# A minibinder against Roseibium Rad52

The starting design was a 63-residue minibinder that laid one strand and two helices against the DNA repair protein Rad52 from Roseibium. All structures and binding effects described here were computed, not measured.

Target sequence: MTFTSEQTAKLQKKLDPSNVARRKKAGQTLSYVEGWYCEATANEIFGFDGWTTEVVALAENTQPTQNHNGNWVVSFRCTVRITAGGCVRDGVGFGSGASKDIHDAYELAIKEAQTDAEKRALKTFGNRFGLALYDKTHANVGIDEPEQHSASDAPAEPPPPNWAQERDDLTRMVQKCQRLDDLADLWRTERLQRFVKHAPQEFSSPVIQIKERQKSAIQQLENAA

Starting design: MIIRLRSSRRNSTDQIIAAYIKELLKSYKKQGDPSLKKLIEELEKALKKFEPKDGDSDVEVLN

The binder's strand paired with the target strand running from V55 to E60. In the first helix, binder Y20 rested on target L58 and F76 and hydrogen-bonded to the E60 backbone, while binder D14 sat near the like-charged target E107. The second helix covered target W72, I102 and H103.

## The strand and helix faces

Round 1 changed I to L at position 17 and Y to W at position 20, and predicted affinity was far lower. The original first-helix residues had covered target I110, L58 and F76. The variant could not be placed reliably, so neither mutation could be singled out.

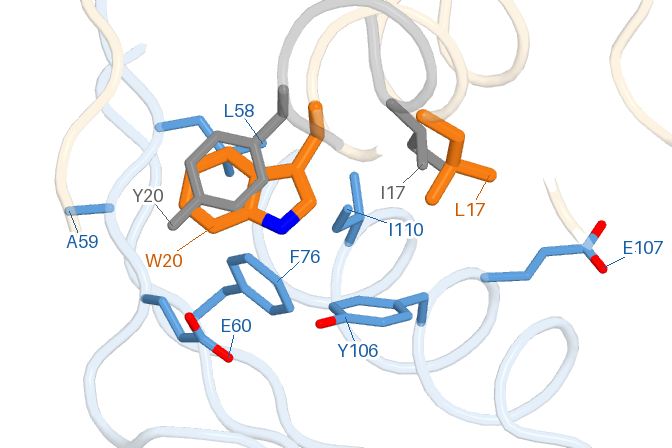
I to L at position 17 and Y to W at position 20 near target L58, F76 and I110, with old side chains gray, new ones orange and target residues blue. Each close-up shows one of several predicted models, with close polar atoms joined by dashes; the text follows the consensus of the predictions, so the two can differ.

Round 2 combined R to N at position 6, S to I at position 7, L to K at position 36 and K to R at position 49. It ranked far below the reference, still the starting design. Binder S7 had hydrogen-bonded to the target V55 backbone, and K49 had paired with target D101. No dependable binding mode emerged.

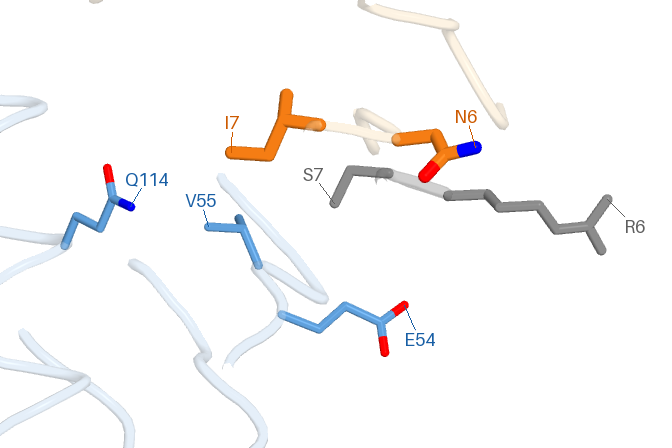
S to I at position 7 and R to N at position 6, beside target E54 and V55.

In round 3, I to V at position 16, Y to L at position 28, L to F at position 39 and L to Y at position 43 were strongly disfavored by the calculation. The two leucines had fitted against target W72, I102 and their neighbors. Larger rings may have crowded that surface, but the modelled placement was too uncertain to tell.

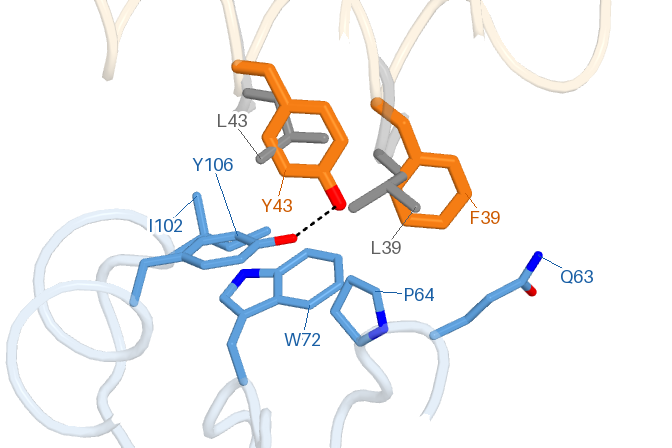
L to Y at position 43 and L to F at position 39, near target W72, I102 and Y106.

Round 4, M to Q at position 1 with L to M at position 36, was predicted to weaken binding. Both positions kept their contacts, but the strand lost hydrogen bonds to target V55 and V56, suggesting looser pairing.

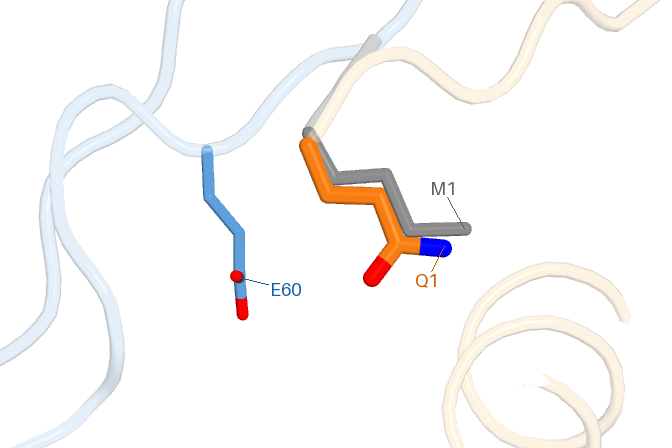
M to Q at position 1, beside target E60.

Round 5 changed only Y to R at position 20 and ranked far lower. No credible complex was obtained. A flexible, charged arginine was probably a poor substitute for a ring that both covered nonpolar target L58 and F76 and bonded to the E60 backbone.

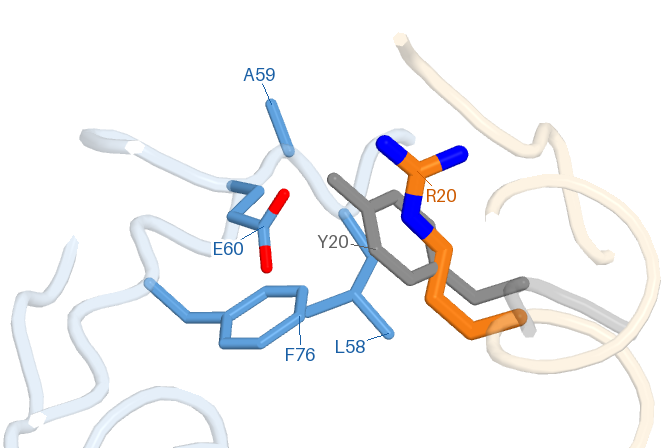
Y to R at position 20, near target L58, E60 and F76.

## The acidic patch and the strand edge

Round 6 introduced K to F at position 38 and K to R at position 49. The pair was predicted to strengthen binding and became the reference. Binder F38 still lay against target W72 but gave up a hydrogen bond to Q66. Binder R49 kept the salt bridge to target D101, adding another to D104 and a hydrogen bond to H103. Arginine's broad charged group plausibly suited these clustered partners, though neither mutation was tested alone.

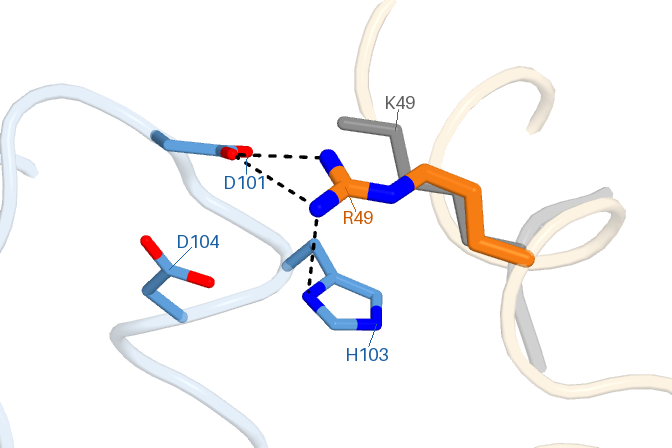
K to R at position 49, with target D101, H103 and D104.

Round 7 brought M to P at position 1, I to A at position 2, S to A at position 7 and Y to W at position 20. Predicted affinity fell sharply. The strand lost backbone bonds to target V56, L58 and E60, despite new ones to V55 and A57. Proline, which lacks a backbone NH, may have contributed. Binder W20 still covered target L58 and F76 but lost tyrosine's hydrogen bond.

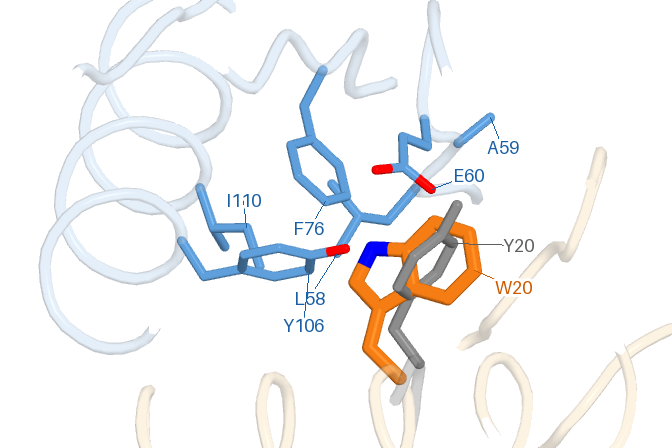
Y to W at position 20, against target L58, E60 and F76.

Round 8 made L to M at position 5, S to A at position 7, D to K at position 14 and K to E at position 53. The calculation favored the set, and it was carried forward. Binder M5 added packing against target V55, and A7 paired with that residue's backbone. Binder K14 only grazed target E107 but presumably relieved charge repulsion, while binder E53 made no lasting contact. Elsewhere, binder R9 gained a salt bridge to target E39. The contributions could not be separated.

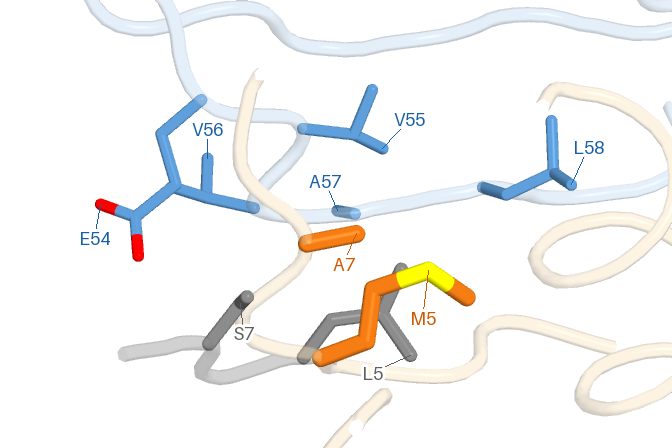
L to M at position 5 and S to A at position 7, along target E54 to L58.

In round 9, F to Q at position 50 was predicted to destabilize the complex greatly. The ring had lain across target H103 and E107. Glutamine hydrogen-bonded to H103 but left E107, and binder R49 lost its own bond to H103. Broad packing apparently mattered more here than a new polar contact.

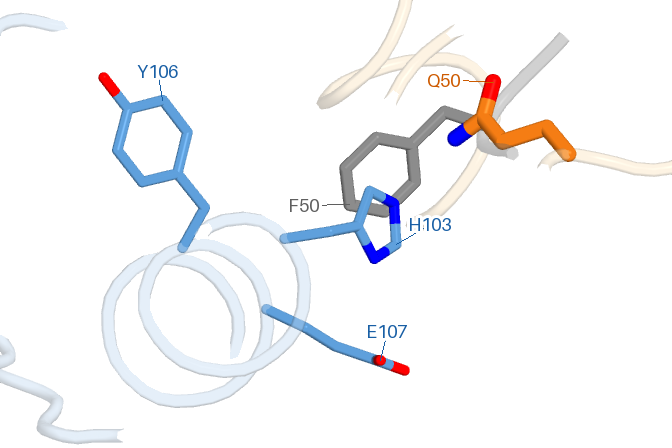
F to Q at position 50, near target H103 and E107.

Round 10 paired R to L at position 6 with E to I at position 42 and ranked far lower. The original side chains had leaned on target E54 and W72, respectively. Both swaps removed a charge, but without a trustworthy structure the cause stayed open.

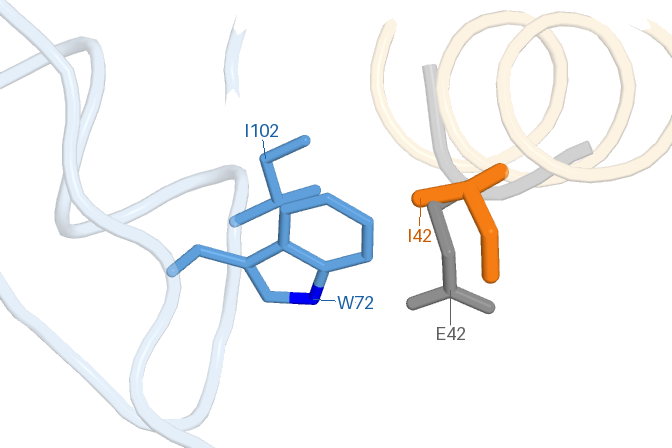
E to I at position 42, beside target W72 and I102.

Round 11 tried A to G at position 7 and R to L at position 49, giving much lower predicted affinity. Leucine still touched target H103 but could not form the salt bridges to D101 and D104. The more flexible glycine lost the backbone bond to target V55. Either loss could have mattered.

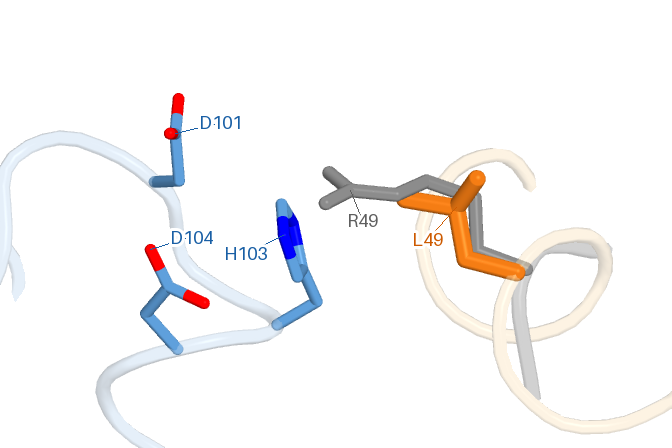
R to L at position 49, with target D101, H103 and D104.

## The surface around target E60 and Y106

Round 12 changed L to Q at position 24, which was predicted to stabilize the complex and gave the new reference. In the preceding reference, leucine had simply rested against target E60. Glutamine hydrogen-bonded to both E60 and Y106 and lay against the Y106 ring. Its amide likely satisfied polar groups that leucine could only cover.

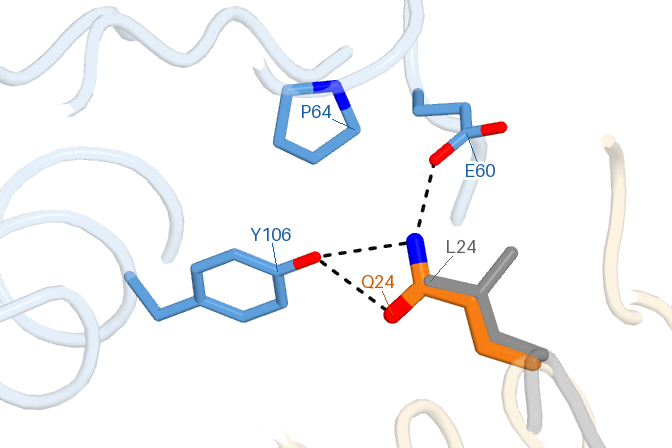
L to Q at position 24, near target E60 and Y106.

Round 13 combined M to Y at position 1, Y to R at position 20, E to Y at position 42 and R to Y at position 49. It was heavily disfavored by the calculation, with no reliable docking. It repeated the damaging mutation of round 5 and removed the charge facing target D101 and D104, both plausible causes.

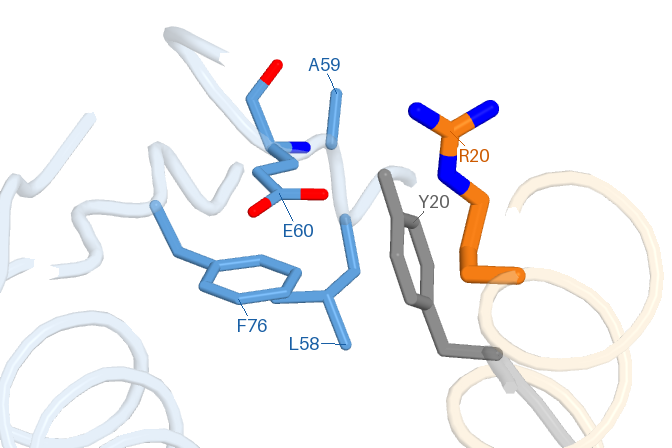
Y to R at position 20, beside target L58, A59 and F76.

With L to A at position 39, round 14 ranked far below the reference. Leucine had nestled among target Q63, P64 and W72. The variant had no well-defined placement, and a methyl group was probably too small to fill that space.

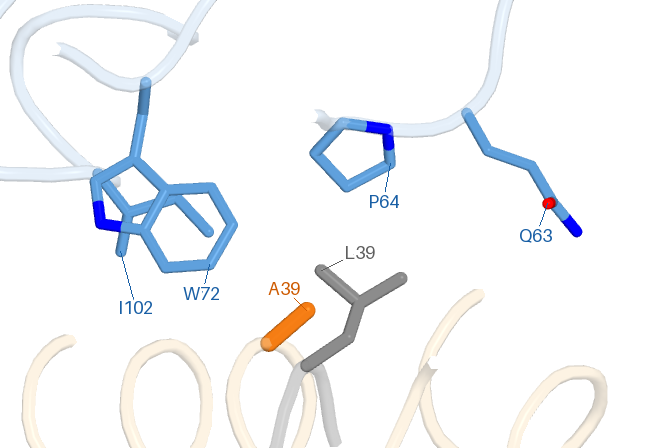
L to A at position 39, among target Q63, P64 and W72.

Round 15, M to L at position 1, left predicted affinity about the same and was not kept. Leucine preserved the backbone pairing with target E60, an interaction that evidently did not require methionine.

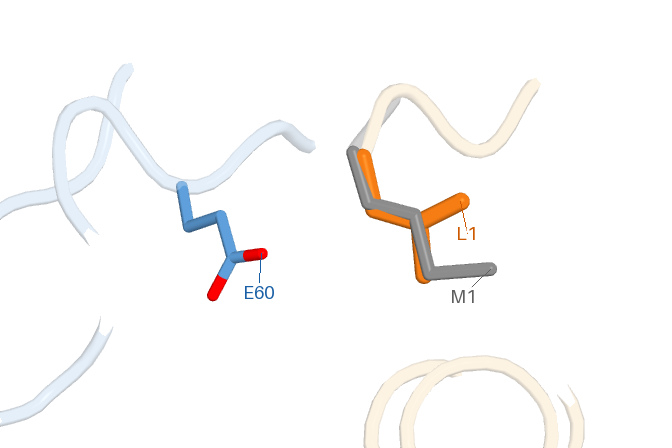
M to L at position 1, beside target E60.

## The paired strands and neighboring helices

Round 16 made I to M at position 3, Y to F at position 20, L to N at position 36 and A to S at position 46. Binding was predicted to be much weaker. Binder M3 kept its backbone pairing, and N36 and S46 gained hydrogen bonds to target Q63 and H103. Binder F20 retained ring packing but had no hydroxyl for the target E60 backbone, a plausible cause that was not isolated.

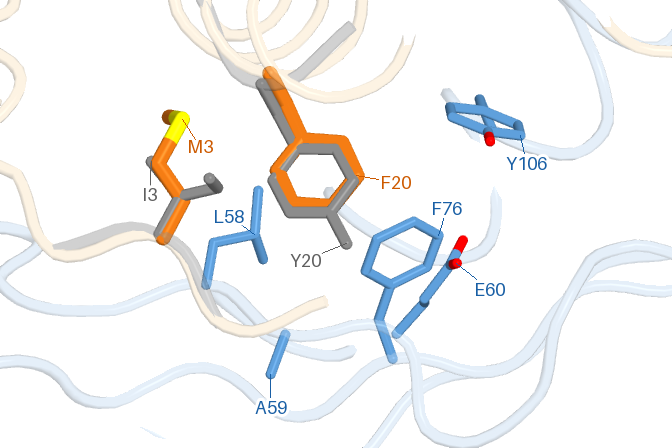
Y to F at position 20 and I to M at position 3, near target L58, E60 and F76.

Round 17 joined I to V at position 3, A to V at position 7, L to R at position 36 and A to F at position 46. It ranked far lower. Binder V3 and F46 kept their partners, and R36 bonded to target Q63. However, binder V7 paired with target T53 instead of V55, and M5 lost its bond to target V56, suggesting a displaced strand.

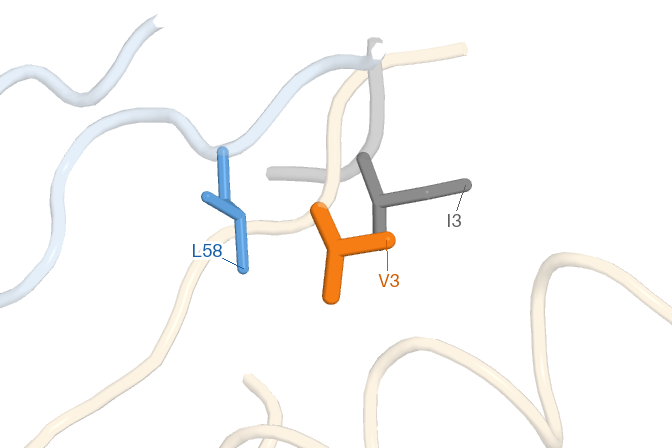
I to V at position 3, beside target L58.

Round 18 tested M to L at position 1, I to V at position 3, S to T at position 8 and I to A at position 17. It ranked about level with the reference, which stayed. Binder L1 and V3 maintained backbone pairing, and T8 remained peripheral. Binder A17 gave up most packing against target Y106, E107 and I110, perhaps offset by a new salt bridge from binder K14 to target E107.

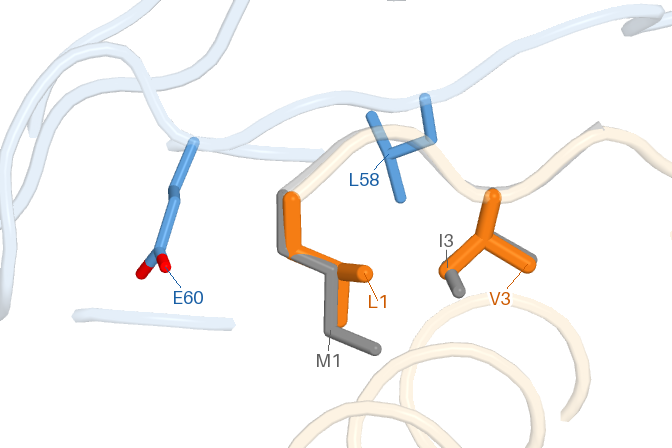
M to L at position 1 and I to V at position 3, with target L58 and E60.

## The whole interface

The best design came from round 12 and ranked far above the start, with a confidently predicted interface. It carried M5, A7, K14, Q24, F38, R49 and E53.

Final design: MIIRMRASRRNSTKQIIAAYIKEQLKSYKKQGDPSLKFLIEELEKALKRFEPEDGDSDVEVLN

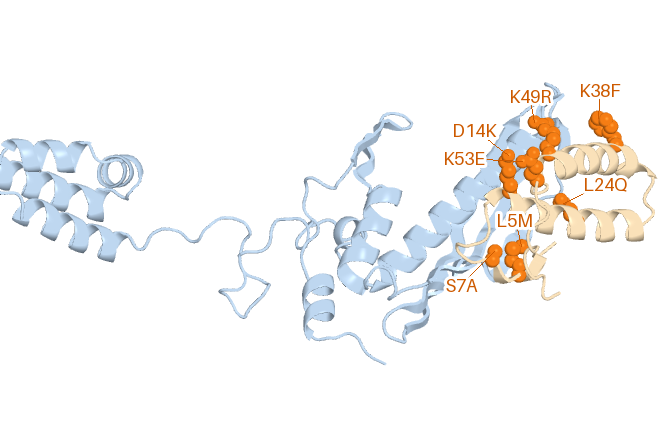
The final complex, with the target pale blue, the binder pale orange and side chains differing from the start as orange spheres.

The predictions favored a binder strand paired along target V55 to E60, with methionine at position 5 and alanine at 7 in the best combination. Positions 1 and 3 tolerated leucine and valine. In the first helix, they favored tyrosine at 20, glutamine at 24 between target E60 and Y106, and probably no acid at 14. In the second, they favored leucine at 39, phenylalanine at 50 and arginine at 49 facing target D101 and D104, the last adopted together with F38. They argued against disturbing the strand pairing, replacing Y20, shrinking L39, making position 50 polar or removing the charge at 49.